The target is D,D-heptose 1,7-bisphosphate phosphatase from Gammaproteobacteria, and the starting design is a 65-residue minibinder. Every structure here is computed, as is every verdict on whether a mutation helps binding; nothing is measured.

Target sequence: MAPAAFLDRDGVINVDHGYVSRWEDFEFLPHVPEALLMLQKAGYQLIVISNQSGIGRGFYTEQDVEDLNQCIAHHLKKQLGIKITGFYHCPHHPTDALGDYLVKCECRKPAPGMILHAAQEHSIDLADSLLVGDKASDIEAGKAAGVGRLFYVSSRTDVDRSVDCFPVTSLRDVADRL

Starting design: MSLEEFFKEFFEEMEEKMREYRELIKNAPSEEEKEKYKKEYHKEVKKYRAMARLAHKLGFPDLYN

Predicted complex (target, then binder):
Amino acid sequence: MAPAAFLDRDGVINVDHGYVSRWEDFEFLPHVPEALLMLQKAGYQLIVISNQSGIGRGFYTEQDVEDLNQCIAHHLKKQLGIKITGFYHCPHHPTDALGDYLVKCECRKPAPGMILHAAQEHSIDLADSLLVGDKASDIEAGKAAGVGRLFYVSSRTDVDRSVDCFPVTSLRDVADRL
Amino acid sequence: MSLEEFFKEFFEEMEEKMREYRELIKNAPSEEEKEKYKKEYHKEVKKYRAMARLAHKLGFPDLYN
Repeated sequence: MAPAAFLDRDGVINVDHGYVSRWEDFEFLPHVPEALLMLQKAGYQLIVISNQSGIGRGFYTEQDVEDLNQCIAHHLKKQLGIKITGFYHCPHHPTDALGDYLVKCECRKPAPGMILHAAQEHSIDLADSLLVGDKASDIEAGKAAGVGRLFYVSSRTDVDRSVDCFPVTSLRDVADRL
Repeated sequence: MSLEEFFKEFFEEMEEKMREYRELIKNAPSEEEKEKYKKEYHKEVKKYRAMARLAHKLGFPDLYN
């Protein structure tokens, strides 16, 4: 089994413009491609884990998210030889969604379902893995899954940390600590 | 009223309105009526997304769902 870096998308990899669903709206945060390469060279499989309630809320589609993921993966591979092992998303919301998306599921963070599924699919050693998120729900999902190191990214240093985690200012900061 | 308070009130009101349309869609007695409510719902979605982008641009990224 190998370690992974479980990465939130919005606010960790890209600027969170609010329900980013298209490549033309996607903007990497500073030094993120370099940080991803550093994580890969350190032996981590790169796995993206995101809540995408915009699907369930009808803001964009499953296909929109899949198309964006393909653009991200293609760009990173072409520019720096970075391989994203997998993308996992949850389209559900327990109170604010259309049709069958209106459900309290096991995949929406803070539930650990996406992390556990990825770990099973890719034979990941969770205890030797890390997680990087910018919301309390990300950290809680990582803790519930048994991820060994939990990093909390904030552009605002005043964010309260109610969960045991390592505070950082960017994904590059995480990569520098390895 | 501050700009932050304006955004908070806007998103709260829009969430309530969108929730009302979701109930109308769920309980629609015919496919025609369901499609009518879906169209109205998506009009509100466009307003919501436009305001969310503006809130992010103006430094208030955490005020919406």

The binder lays two helices and its tail against a site made mostly of loops. From the first helix, E15 and R22 form salt bridges with target R57 and D96, respectively. Binder M18, V45 and Y48 gather around target F59, while Y41, R49 and H56 on the second helix hydrogen-bond to the target's backbone. The tail reaches target G18, Y19 and D96. This design is our first lead.

We begin with E15→D. Binder E15 pairs with target R57 but also lies near the like-charged D96. The short version: likely no change in binding. The shorter aspartate keeps both the attraction and the repulsion, which probably explains the tie. E15 stays.

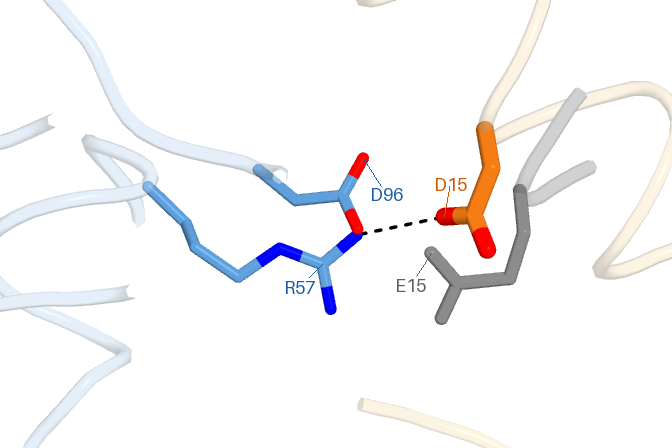
Binder E15→D beside target R57 and D96, with the old side chain gray, the new one orange and target residues blue. In every panel, a dashed line is a polar contact in that particular model; the text counts only contacts that most of the models share.

The next candidate combines R19→L and R22→I. Binder R19 only grazes target D96, whereas R22 pairs with it, rests against D96, A97 and L98, and sits near the positive R57. After these mutations, the binder is predicted to lose affinity relative to the current lead. No reliable pose emerges. Removing both positive charges near D96 may be costly, but this pair cannot assign blame, and neither mutation is kept.

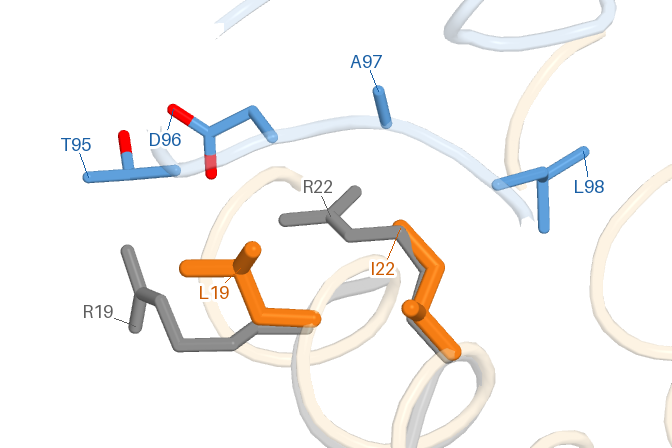
R22→I and R19→L, laid onto the earlier design's pose, with target T95, D96, A97 and L98.

Another candidate pairs R22→H with Y48→Q, changing the arginine that pairs with target D96 and a tyrosine that leans on target F59. As far as predicted binding goes, the combination is detrimental. Its placement on the target is uncertain, so there are no new contacts to read. Losing a charge, an aromatic ring or both could be responsible. Both mutations are dropped.

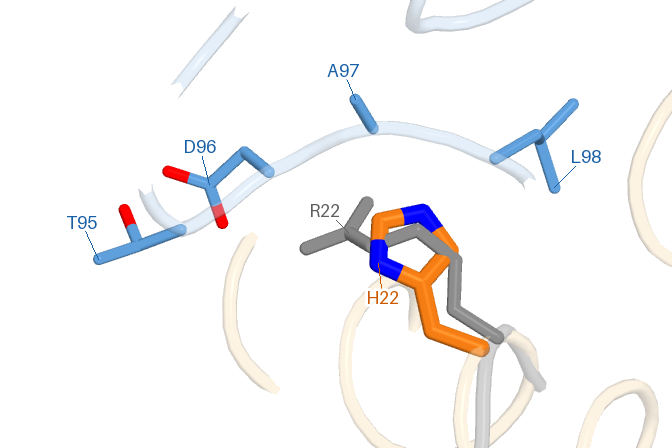
R22→H, laid onto the earlier design's pose, with target T95, D96, A97 and L98.

E33→L alters a second-helix residue that has no consistent contact with the target. In summary, it is predicted to be a neutral change. That would suit a position outside the interface, although the candidate lacks a dependable pose and the tie deserves caution. E33 is retained.

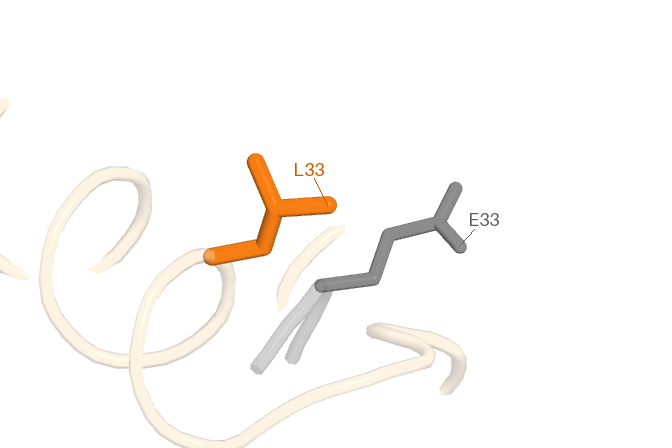
Binder E33→L, with no target residue close enough to be drawn.

Now R22→I comes with Y48→H. Again, the old arginine lies along target D96 to L98, and the old tyrosine touches target F59. The short version: likely much better binding. I22 rests on D96 and A97, giving up the salt bridge but also the repulsion from R57, and H48 meets target Y19. Binder R19 settles against D96, while R49 and A52 gain packing on target Y19. The interface may simply seat better this way, though neither mutation can claim the credit alone. This candidate becomes the current lead.

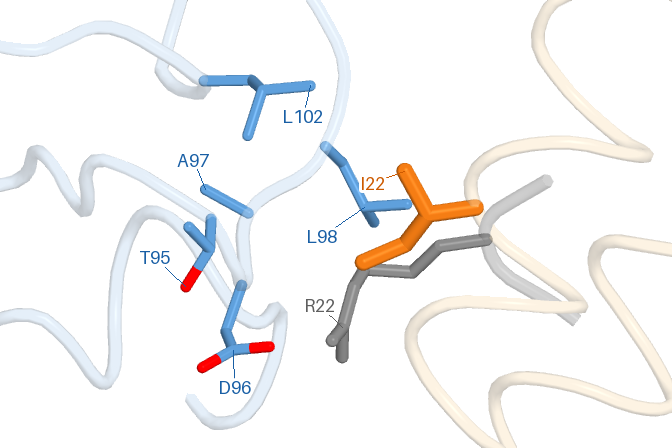
R22→I with target T95, D96, A97, L98 and L102.

A52→Y puts a large ring in place of the methyl group that touches target Y19. With it, the binder is expected to show a large loss in affinity against the current lead. The model finds no convincing pose. An alanine already in contact suggests a tight space, which tyrosine probably overfills. A52 stays.

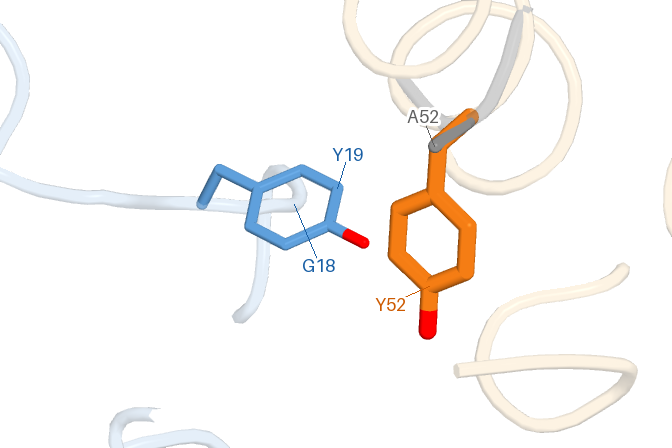
A52→Y, laid onto the earlier design's pose, with target G18 and Y19.

N65→H changes the binder's terminal residue, which in the current lead makes a backbone hydrogen bond with target R57. For predicted binding, the mutation is neutral. H65 keeps that bond and adds a backbone hydrogen bond with target H93. Such bonds may depend little on the side chain, and the extra one brings no evident benefit. The lead keeps N65.

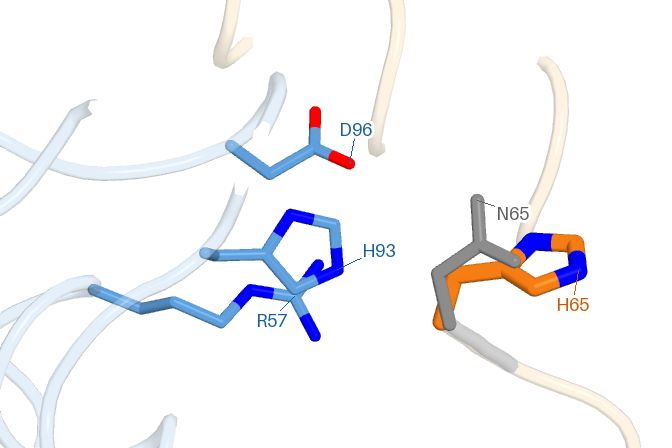
N65→H with target R57, H93 and D96.

R49→L and H56→K arrive together. Binder R49 lies against target Y19 and hydrogen-bonds to its backbone; H56 bonds to the backbone of target D16 and nestles against D16, H17 and G18. The computed verdict is a setback. L49 still touches Y19, and K56 keeps the packing while forming a salt bridge with D16. Both backbone hydrogen bonds are gone, however, and the new charge pair apparently does not make up for what is lost. The pair is set aside.

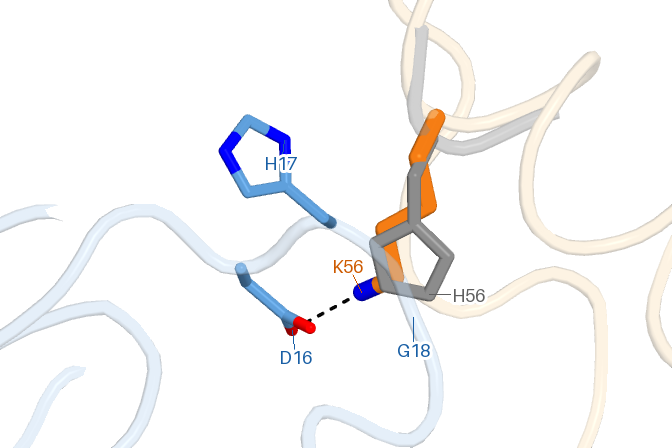
H56→K with target D16, H17 and G18.

H56→K is then made alone, replacing the same histidine against target D16 to G18. The short version: likely worse binding. Here K56 touches only H17, and the salt bridge between binder R53 and target D25 disappears. Lysine misses the bond to the D16 backbone in both candidates, suggesting that this loop suits a compact hydrogen-bonding ring better than a long, flexible charge. H56 stays.

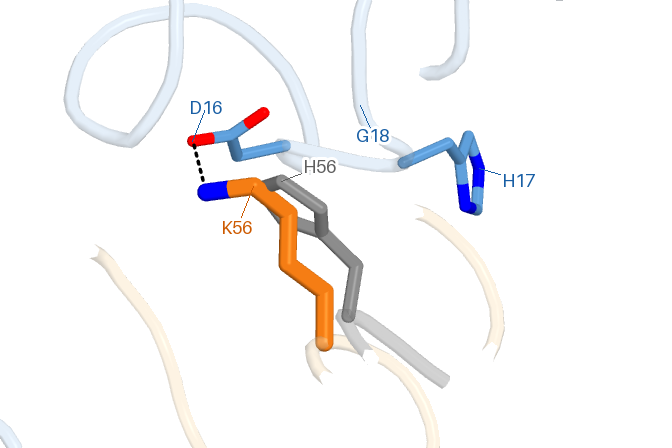
H56→K as a single mutation, with target D16, H17 and G18.

A52→Y and N65→H are next combined, changing the alanine against target Y19 and the tail residue bonded to target R57. After both, the binder is predicted to fall far below the current lead in affinity. No trustworthy pose is found. Since N65→H alone is neutral and A52→Y alone is very damaging in the predictions, crowding at position 52 is the likely cause. Neither is adopted.

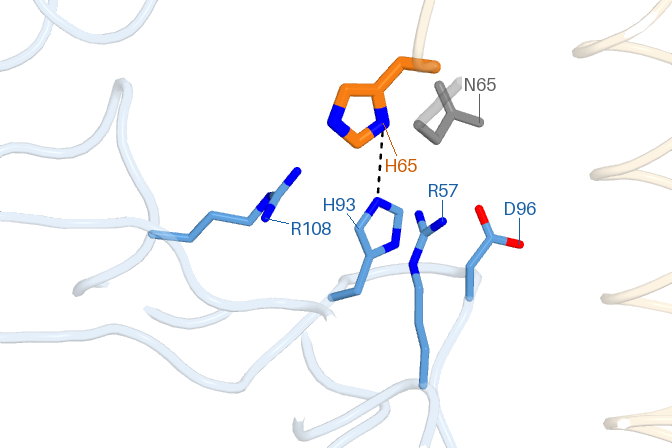
N65→H with target R57, H93, D96 and R108.

R19→L is now made by itself. In the current lead, binder R19 lies against target T95 and D96 and forms a salt bridge with D96. As far as modelled binding goes, the mutation is severely detrimental, and it leaves the pose unresolved. Leucine cannot pair with an aspartate, and with isoleucine at position 22, R19 is probably the charge partner D96 depends on. This may also explain the earlier result for R19→L with R22→I. R19 is kept.

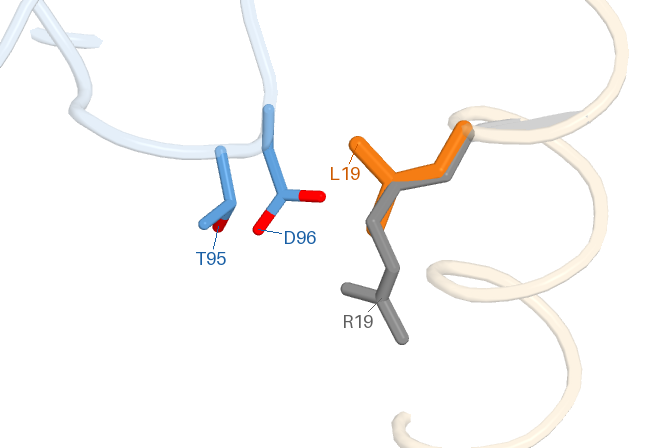
R19→L, laid onto the earlier design's pose, with target T95 and D96.

H42→Y enlarges a binder residue that just brushes target G58 and L98. The predicted result is a neutral change. Y42 makes fuller contact with both, yet that packing does not translate into a gain, perhaps because it lies at the edge of the interface. H42 stays.

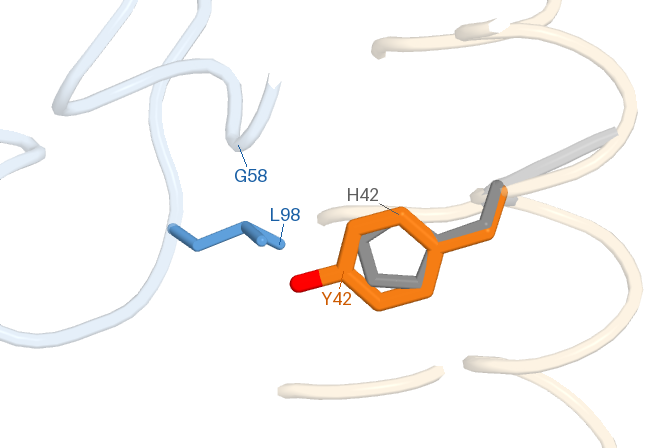
H42→Y with target G58 and L98.

Y41→E replaces a binder tyrosine that hydrogen-bonds to the backbone of target R57 and rests on L98. The short version: likely far worse binding. The candidate has no well-defined pose. An acid near an arginine can look attractive, but the original bond is to the backbone. Glutamate probably cannot reproduce it, and it offers the hydrophobic L98 a charge in place of a ring. Y41 is retained.

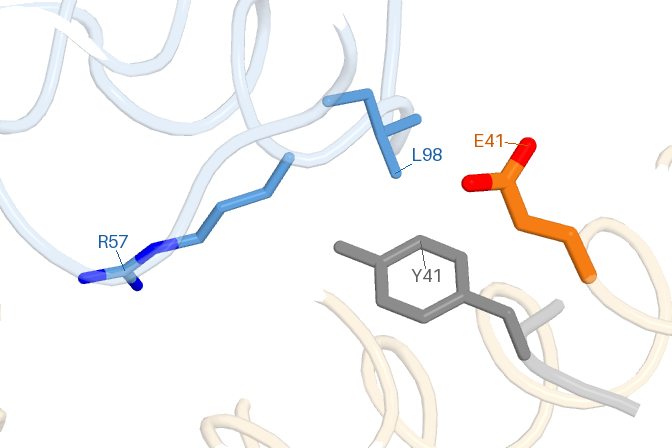
Y41→E with target R57 and L98.

R49→L is made alone, removing the arginine that packs against target Y19 and bonds to its backbone. After this mutation, the binder is expected to gain affinity over the current lead. L49 preserves the packing, and binder R53 now bonds to the Y19 backbone while giving up its salt bridge with target D25. Leucine plausibly suits the aromatic surface while R53 takes over the polar job. The result also points to H56→K as the liability in the earlier pair. This candidate becomes the current lead.

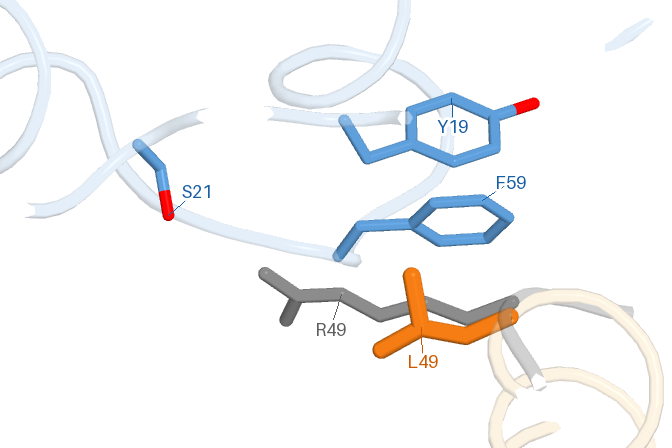
R49→L with target Y19, S21 and F59.

V45→A trims a binder side chain that touches target F59. For predicted binding, the mutation is beneficial. A45 still meets F59, L49 now reaches it too, and binder N65 gains a hydrogen bond to target T95, although H48 loses contact with target Y19. The smaller residue may let the helix settle more snugly around F59. The mutation is carried forward.

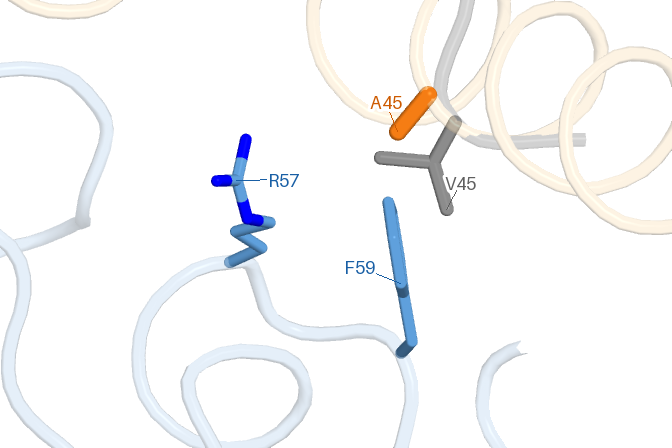
V45→A with target R57 and F59.

That candidate is the best design overall, carrying R22→I, V45→A, Y48→H and R49→L. It is predicted to bind far better than the start, and its modelled interface is a confident one.

Final design: MSLEEFFKEFFEEMEEKMREYIELIKNAPSEEEKEKYKKEYHKEAKKHLAMARLAHKLGFPDLYN

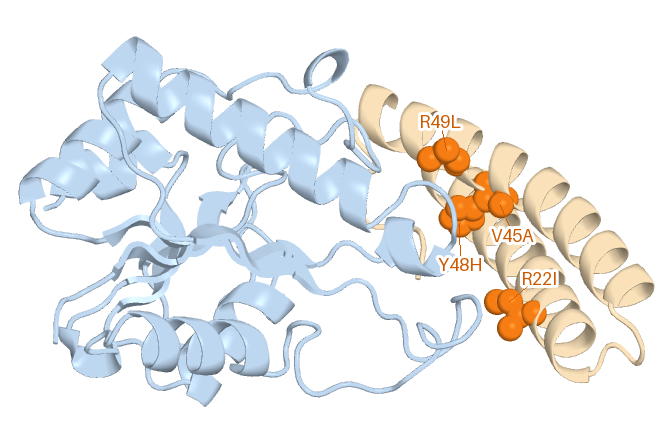
The whole final complex, with the target pale blue, the binder pale orange and side chains that differ from the start as orange spheres.

The predictions favor a close, largely nonpolar fit around target Y19 and F59: alanine at binder positions 45 and 52, with leucine at 49 spanning both rings. Around this, they favor Y41 against target R57 and L98, H56 at the target's D16 to G18 loop, and R19 paired with target D96. I22 beside D96 and A97 and H48 on F59 belong to the best design, but their benefit is seen only as a pair. In the final model, binder R53 bonds to the backbone of target G18 and Y19, and the tail adds D62 against target K135, Y64 against Y19, and N65 against R57, T95 and D96.

The predictions argue against a bulky ring at binder position 52, leucine at 19, glutamate at 41 and lysine at 56. Extra contacts at 42 or 65 bring no computed gain. What this target appears to reward is side chains sized to fit its aromatic residues, with a charge partner for D96 and hydrogen bonds to its exposed backbone.